Editing an antibody Fv against elongation factor Tu

The target is elongation factor Tu from Pseudomonadota, possibly a single domain of it: MPETFLAEIHLLSAEDGGRVGPLVSGEWRTVLGIKDEHWSARMQFDDAPAPGECFRATVQLLVPEAKQHFLAGAKFTVWEGGTKGVGHVLPPAL

The starting Fv, with its heavy (H:) and light (L:) chains each numbered sequentially, is: VH: QVQLQQSGAELVKPGASVKLSCKASGYISTLSAMQWVKQRPGQGLEWIGEIFAGFDLDNYNQKFKGKATLTVDTSSSTAYMQLSSLTSEDSAVYYCANNRNQVDYWGQGTTLTVSS VL: DVVMTQTPLSLPVSLGDQASISCRSSQSLLSDEGDNYLHWYLQKPGQSPKLLIYKASNRASGVPDRFSGSGSGTDFTLKISRVEAEDLGVYFCSQGFWPPITFGGGTKLEIK

A model of the two together, with the target as the first chain:
């Protein structure tokens, strides 16, 4: 079973070294950096967030066991050719 | 325009620690990363890590975990890198760098020599 | 870690010649959105590295159009159509798609 967690993602602005264009497909395949480890992930979200914006995503890790590193409040980098965003894990919805 | 001014050359003994600085002039967003890079003489470049002061977040190359510690003093716009337990393999030029508006800004480099 | 292999290590040229530098990565640098996260830097003697080409083919601001980058996936090329004296130095490719950021070993462009 795939395990997921909620996260808030802050896209870096293009001025700060982030993406130039928005995320338009409702999903984003990235690499998450946490405590000098990196984990492939797919995010899903309802909007088309632009650089500099914050958005909430459901995150699915390619290796489900890595979820043990992503506890609520944990901060991580989001990579797509260097760091394009930062995020933190949100508590599960109740 | 951003300029990054790094601290001067260091000559230190093995086993010591050193703290290198990188001061930004001009505006630097705390939401962007300050990056650090190592270059041994006549050799390529190694990425050490990055720090995002505005997110209280750092990210290290695993090769440098325990060797390098990155910090930022936002009030002075100065990034720091401490290198611990120095050996001759730590002798190198160290750069800080920041990307803004699709332009990489690099400091001039700090030469560190570890010599007995 | 992604290994970046540059060839040649040294490239002697005459002024006005075309120069070509190869960079190969041990893993694909092509994103799902079609971007190649491969960058080229020039380090002139006594200077820090300066970004030349980003995302395989985009010239950084102020870079002359005699510099061009091409390639995709794992194989990339930097070309200089007519070498000038100011182009001398060491060229590095880098990748940022896979953490950690890694660099090629460098190519020294020098006058023969």
């Amino acid at each position: 079973m795939p395990e997921t967690f909620l996260a808030e993602i802050h896209l870096l602005s293009a001025e700060d070294g982030g993406r130039v264009g928005p995320l338009v497909s409702g999903e984003w395949r990235t690499v998450l950096g946490i405590k000098d480890e990196h984990w492939s992930a797919r995010m899903q979200f309802d909007d088309a967030p632009a650089p500099g914006e914050c958005f909430r995503a459901t995150v699915q890790l390619l290796v489900p066991e890595a979820k043990q590193h992503f506890l609520a409040g944990a901060k991580f980098t989001v990579w797509e050719g260097g760091t394009k965003g930062v995020g933190h894990v949100l508590p599960p919805a109740l | 325009q951003v300029q990054l001014q790094q601290s001067g050359a260091e000559l230190v003994k093995p086993g010591a620690s050193v703290k290198l600085s990188c001061k930004a002039s001009g505006y630097i967003s705390t939401l962007s990363a300050m990056q650090w890079v190592k270059q041994r003489p006549g050799q390529g470049l190694e990425w050490i890590g990055e720090i995002f002061a505005g997110f209280d977040l750092d990210n290290y190359n695993q090769k440098f975990k325990g060797k390098a510690t990155l910090t930022v003093d936002t009030s002075s716009s100065t990034a720091y890198m401490q290198l611990s337990s120095l050996t001759s393999e730590d002798s190198a030029v160290y750069y800080c760098a920041n990307n803004r508006n699709q332009v990489d800004y690099w400091g001039q480099g700090t030469t560190l020599t570890v010599s007995s | 870690d992604v290994v970046m292999t540059q060839t040649p290590l040294s490239l002697p040229v005459s002024l006005g010649d075309q120069a070509s530098i190869s960079c190969r990565s041990s893993q694909s640098l092509l994103s799902d959105e079609g971007d190649n996260y491969l960058h080229w830097y020039l380090q002139k003697p006594g200077q820090s590295p300066k970004l030349l080409i980003y995302k395989a083919s985009n010239r950084a601001s102020g870079v002359p159009d005699r510099f061009s980058g091409s390639g995709s996936g794992t194989d990339f090329t930097l070309k200089i159509s007519r070498v000038e004296a100011e182009d001398l130095g060491v060229y590095f490719c880098s990748q940022g798609f896979w953490p950690p950021i890694t660099f090629g070993g460098g190519t020294k462009l020098e006058i023969k």

All structures and binding outcomes described here are computed predictions, not measurements.

The first step puts phenylalanine in place of L:Tyr37, in CDR-L1, and predicted affinity is about the same. Either ring rests against Glu80 and Gly81 of the target (whose residues carry no prefix), so the hydroxyl seems to add little. The parent sequence, meaning the best design so far, remains the starting Fv.

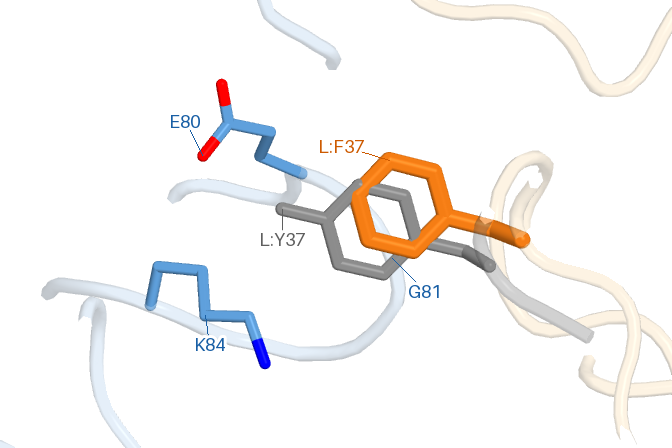
Phenylalanine in place of L:Tyr37 near Glu80 and Gly81, with the old side chain gray, the new one orange and target residues blue. Here and below, any dashes link polar atoms that lie close in one sampled model; the description keeps to bonds found in a majority of the models.

With histidine in place of H:Phe55, in CDR-H2, predicted binding is essentially unchanged. The phenylalanine lies against His10, Leu12 and Val86 and hydrogen-bonds to Lys75 through its backbone, whereas the more polar histidine makes no lasting contact. A new hydrogen bond from H:Asn59 to Thr77 may compensate, or the patch may contribute less than it appears to. The edit is not kept.

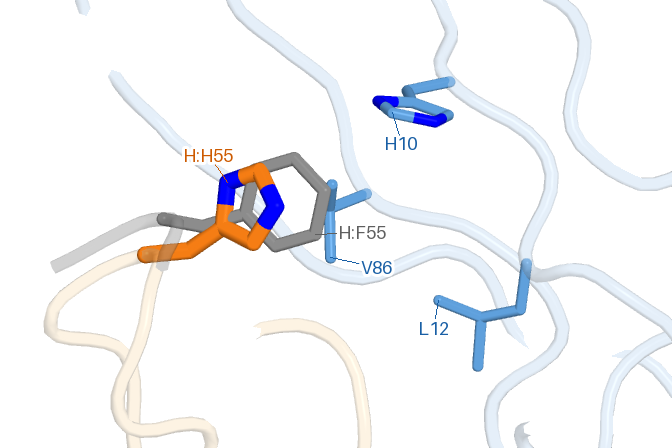
Histidine in place of H:Phe55, with His10, Leu12 and Val86.

Leucine in place of L:Tyr37 is predicted neither to stabilize nor to destabilize the complex. The smaller side chain still reaches Gly81 but no longer Glu80, and the salt bridge from L:Glu33 to Arg19 disappears. Neither that bridge nor an aromatic ring at this position looks essential. The parent sequence keeps its tyrosine.

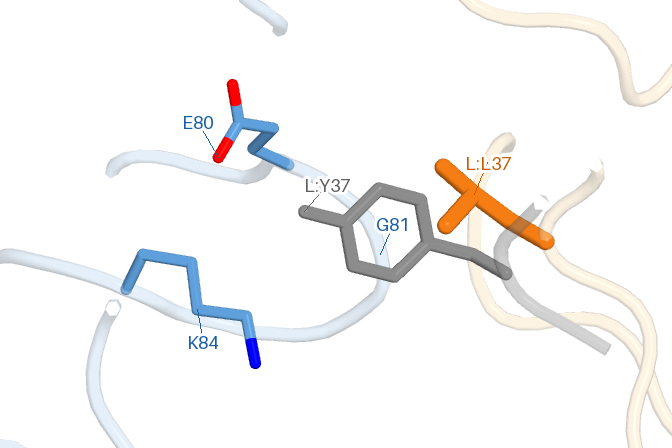
Leucine in place of L:Tyr37, with Glu80, Gly81 and Lys84.

The next step pairs valine in place of H:Ser32 with glutamate in place of H:Arg100, and predicted binding is weaker. In the parent sequence both residues meet Asp16, the serine touching it from CDR-H1 and the arginine forming a salt bridge from CDR-H3. The variant cannot be placed on the target with confidence, so its contacts are unknown. Repulsion between the new glutamate and Asp16 is plausible, but the valine may share the blame. Both edits are dropped.

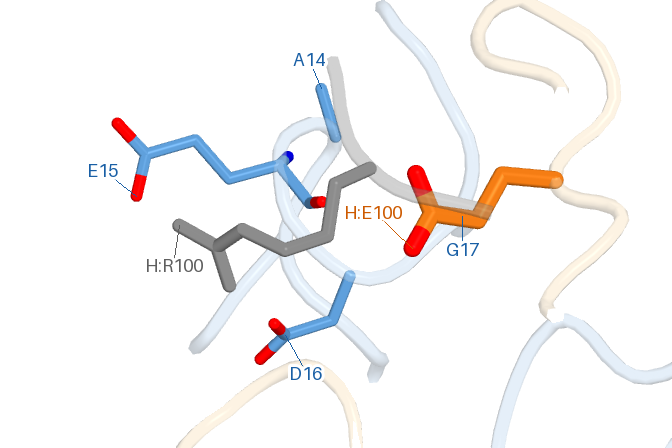
Glutamate in place of H:Arg100, laid onto the parent's pose beside Ala14, Glu15, Asp16 and Gly17.

Threonine in place of L:Gly96, in CDR-L3, is predicted to stabilize the complex greatly. The glycine offers a backbone-to-backbone hydrogen bond with Gly82. Threonine preserves it, settles against Gly81 and adds a hydrogen bond from its own backbone to Trp79, although H:Trp47 loses touch with that residue. A side chain here probably fills space beside the target's glycines and restrains a flexible loop in a useful shape. This variant becomes the parent sequence.

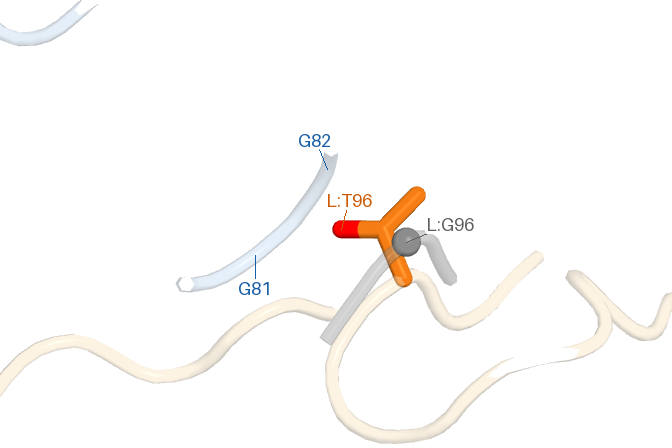
Threonine in place of L:Gly96, with Gly81 and Gly82.

Predicted affinity is lower with tyrosine in place of H:Asn101, in CDR-H3. In the current parent, the asparagine pairs backbone to backbone with Ala14 and lies against Glu15. Tyrosine gives up both to touch Val20, and H:Arg100 also loses contact with Glu15. A new hydrogen bond from L:Thr96 to the Gly81 backbone does not make up the difference. The bulky ring likely disturbs the close fit between the loops, and the asparagine stays.

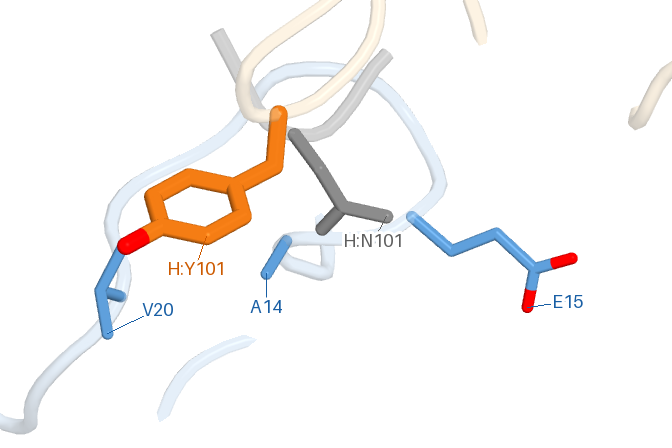
Tyrosine in place of H:Asn101, with Ala14, Glu15 and Val20.

Glutamate in place of H:Val103, also in CDR-H3, is predicted to destabilize the complex. Neither residue has a persistent contact with the target, yet L:Thr96 and L:Phe97 both lose their backbone hydrogen bonds to Trp79. H:Asp58 also ceases to sit near Asp36, which ought to relieve repulsion. The harm looks indirect, perhaps because a charge at a hydrophobic position shifts the loops or the pairing of the chains. Valine is retained.

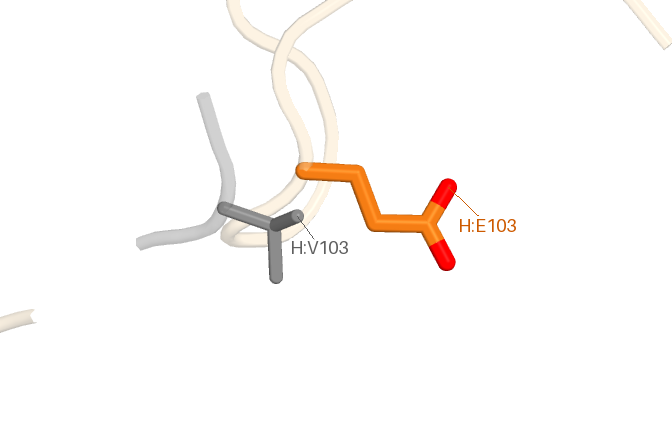
Glutamate in place of H:Val103, with no target residue near enough to be drawn.

Serine in place of L:Phe97 and leucine in place of L:Trp98 come together in CDR-L3, and predicted binding is stronger. Serine keeps the backbone hydrogen bond to Trp79, which evidently needs no ring. Leucine only grazes Val31 and Trp79, where the tryptophan sat against Val31, and H:Asp56 gains a backbone hydrogen bond to Lys75. Shedding bulk may let the loop seat more comfortably, though neither edit can be credited alone. Both pass into the parent sequence.

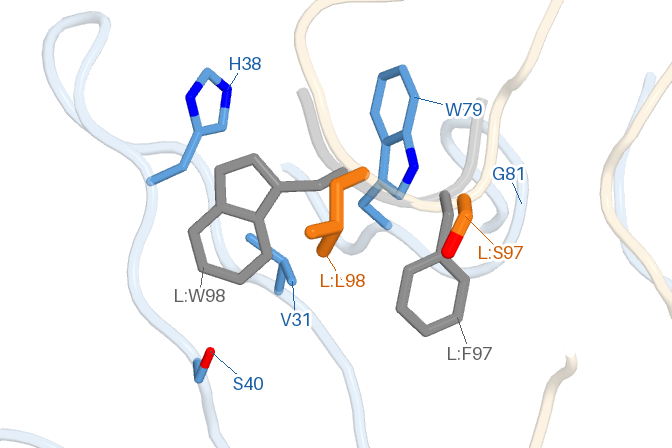
Serine in place of L:Phe97 and leucine in place of L:Trp98, with Val31, His38 and Trp79.

With tyrosine in place of H:Phe52, in CDR-H2, predicted affinity is much lower. The phenylalanine rests on Thr83. Tyrosine touches both Thr83 and Leu12, while the bond from H:Asp56 to Lys75 is lost. These contacts hardly explain so large a penalty, but the added hydroxyl may be crowded or costly to bury next to Leu12. The edit is discarded.

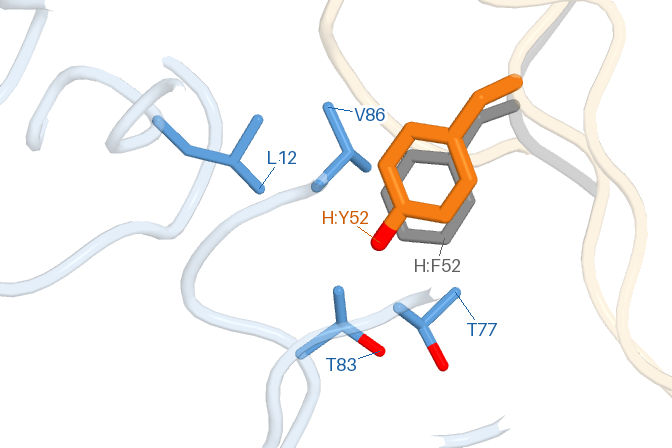
Tyrosine in place of H:Phe52, with Leu12, Thr77, Thr83 and Val86.

Threonine in place of H:Asp58, further along CDR-H2, gives higher predicted affinity. The aspartate holds its negative charge near the target's Asp36, whereas neutral threonine just brushes that residue, so relief of repulsion is the likely reason. The bond from H:Asp56 to Lys75 disappears here too, which suggests that its loss was not the main problem in the previous step. The threonine is carried forward.

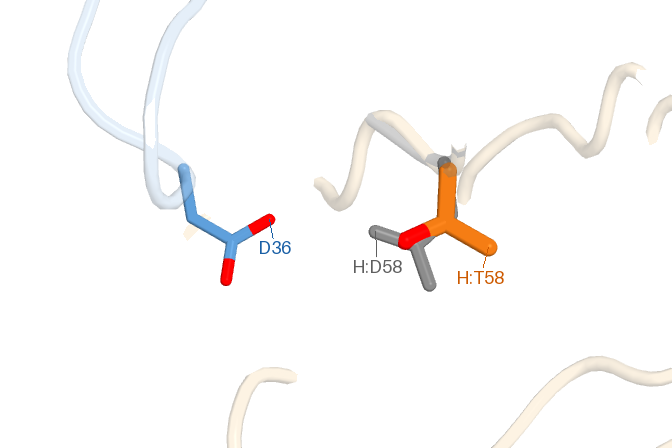
Threonine in place of H:Asp58, with Asp36.

Tyrosine in place of H:Phe55 leaves predicted binding about where it was. It maintains the backbone hydrogen bond to Lys75 and the contact with Val86 but lets go of His10 and Leu12, while H:Arg100 comes to lie against Glu15. As with histidine, this position accepts a more polar ring without benefiting from it. The parent sequence is unchanged.

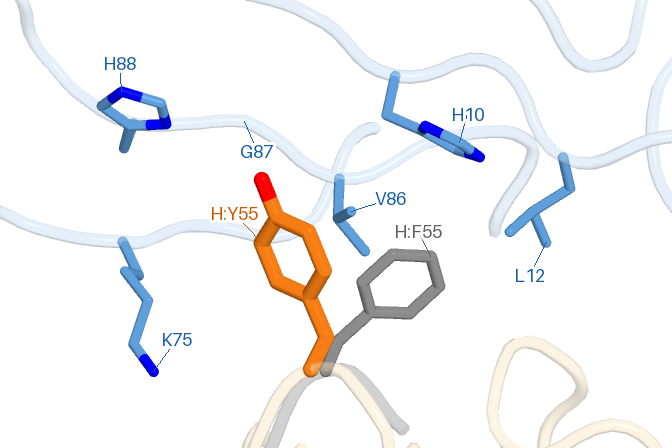
Tyrosine in place of H:Phe55, with His10, Leu12, Lys75 and Val86.

For glutamate in place of L:Asp32, in CDR-L1, predicted affinity holds level. Both acids form a salt bridge with Arg29, and the longer one also lies along the arginine. Elsewhere, H:Tyr60 loses a backbone hydrogen bond to Asp36. Either length seems able to deliver the negative charge, and the aspartate remains.

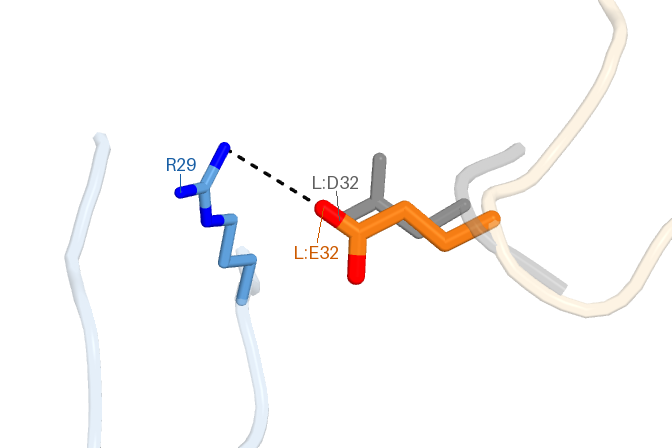
Glutamate in place of L:Asp32, with Arg29.

Tyrosine in place of L:Thr96 makes no real difference to predicted binding. It reproduces the threonine's backbone hydrogen bonds to Trp79 and Gly82 and its contact with Gly81. Since such different side chains perform alike, the earlier gain probably comes from replacing glycine and setting the backbone, more than from any particular shape. Threonine stays in the parent sequence.

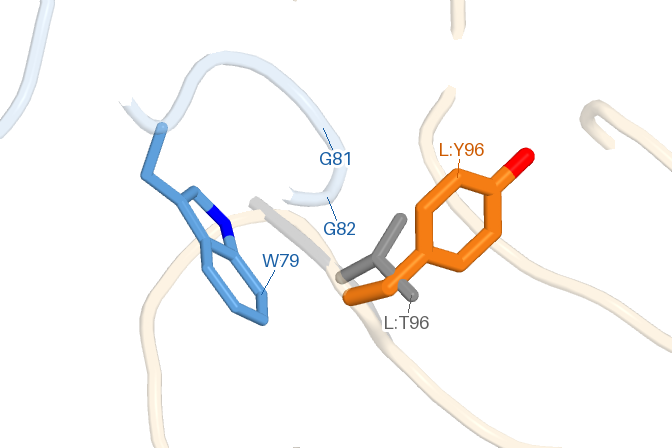
Tyrosine in place of L:Thr96, with Trp79, Gly81 and Gly82.

Lysine in place of H:Ser29, in CDR-H1, combined with aspartate in place of L:Ile101, in CDR-L3, is predicted to destabilize the complex severely. The lysine trades serine's hydrogen bond to Asp16 for simple contact there and a salt bridge with Glu15. The aspartate scarcely reaches Trp79, which the isoleucine sat against. Links from L:Thr96 to Trp79, L:Tyr37 to Glu80 and H:Phe55 to Leu12 are lost, while H:Phe52 gains contact with Val86, and H:Leu57 with Phe76 and Thr77. Swapping a hydrophobic neighbor of Trp79 for a charge is the likelier cause, but the edits are not tested separately. Neither is kept.

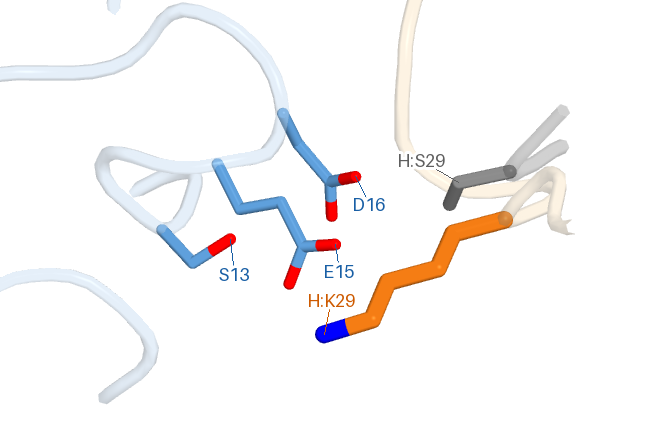
Lysine in place of H:Ser29, with Ser13, Glu15 and Asp16.

Predicted affinity is much the same with phenylalanine in place of H:Leu31, in CDR-H1. Both side chains only skim Leu12 and Asp16, so the larger ring apparently finds no extra surface to cover. The leucine is retained.

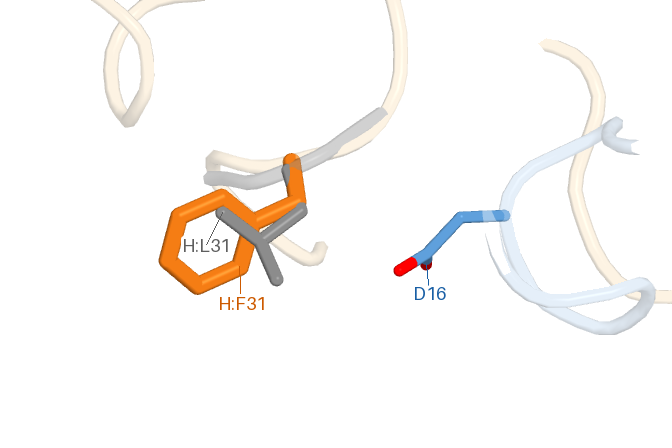
Phenylalanine in place of H:Leu31, with Asp16.

Serine in place of H:Asn99, in CDR-H3, has no appreciable effect on predicted binding. Like the asparagine, it makes only glancing contact with Glu15, Asp16 and Gly17. Either small polar residue seems to serve, and the parent sequence stands.

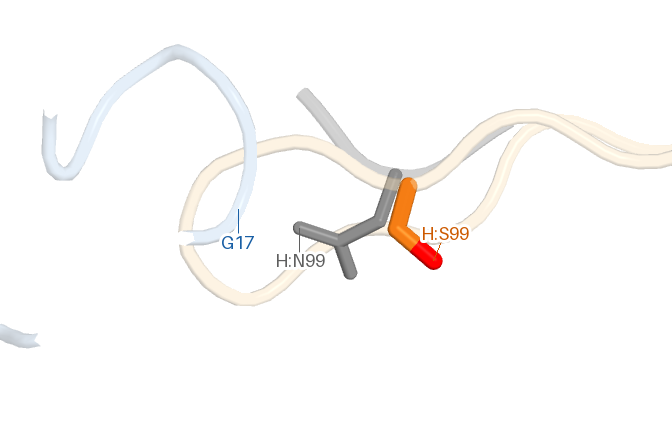
Serine in place of H:Asn99, with Gly17.

With tyrosine in place of H:Leu57, in CDR-H2, predicted binding is weaker. Leucine lies against Lys75 and Val86. Tyrosine keeps Lys75, adds Phe76 and Thr77 and hydrogen-bonds to the backbone of Gly33 and Ile34, but leaves Val86. H:Arg100 also gains contact with Glu15. The richer set of contacts does not explain the decline, although losing the hydrophobic fit at Val86 or burying a polar group may contribute. The edit is set aside.

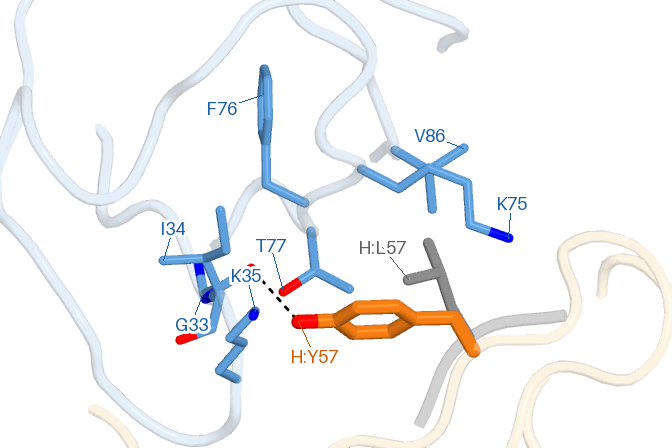
Tyrosine in place of H:Leu57, with Gly33, Ile34, Lys75, Phe76, Thr77 and Val86.

Tyrosine in place of H:Phe52 returns alongside asparagine in place of L:Ser97, and predicted affinity is far lower. The tyrosine again adds contact with Leu12 and now also hydrogen-bonds to Thr83, while the asparagine preserves the backbone bond to Trp79. H:Leu57 gains Phe76, but H:Phe55 loses Leu12 and L:Tyr37 loses its hydrogen bond to Glu80. Because this tyrosine caused a large drop on its own, it is the probable cause here, even with a hydrogen-bond partner. Neither edit is adopted.

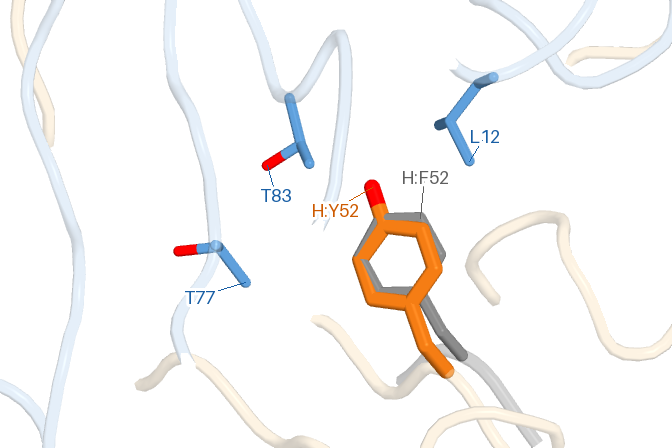
Tyrosine in place of H:Phe52, with Leu12, Thr77 and Thr83.

The best design overall carries threonine in place of L:Gly96, serine in place of L:Phe97, leucine in place of L:Trp98 and threonine in place of H:Asp58. Its predicted binding is much stronger than that of the starting Fv, and its interface is modelled with confidence.

Its sequence is: VH: QVQLQQSGAELVKPGASVKLSCKASGYISTLSAMQWVKQRPGQGLEWIGEIFAGFDLTNYNQKFKGKATLTVDTSSSTAYMQLSSLTSEDSAVYYCANNRNQVDYWGQGTTLTVSS VL: DVVMTQTPLSLPVSLGDQASISCRSSQSLLSDEGDNYLHWYLQKPGQSPKLLIYKASNRASGVPDRFSGSGSGTDFTLKISRVEAEDLGVYFCSQTSLPPITFGGGTKLEIK

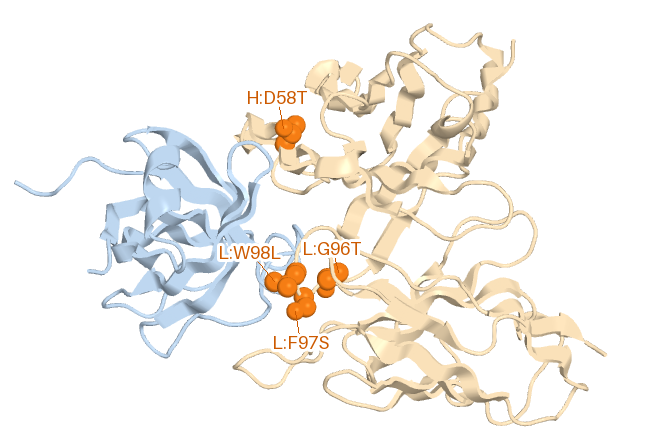
The whole final complex, with the target pale blue, the binder pale orange and side chains that differ from the start as orange spheres.

The predictions favor a binder that fits closely around the target's Trp79 to Thr83 stretch. L:96 does better with threonine or tyrosine than with glycine, and together with L:97 it supplies backbone hydrogen bonds to this stretch. L:Pro99, L:Ile101 and H:Trp47 give Trp79 nonpolar neighbors, and the smaller serine and leucine pair at L:97 and L:98 is preferred to the original aromatics. In CDR-H2, the preferences are phenylalanine at H:52 against Thr83, leucine at H:57 against Lys75 and Val86, and neutral threonine at H:58 beside Asp36.

Along the target's Ala14 to Asp16 loop, the predictions favor keeping a compact asparagine at H:101 and, less certainly, H:Ser32 and H:Arg100. Either acid at L:32 pairs with Arg29, while L:37, H:31, H:55 and H:99 tolerate the alternatives tried without gain. They argue against tyrosine at H:52, H:57 or H:101, against an acid at H:58 or H:103, and probably against one at H:100 or L:101. On this target, added contacts alone are a poor guide to stronger predicted binding.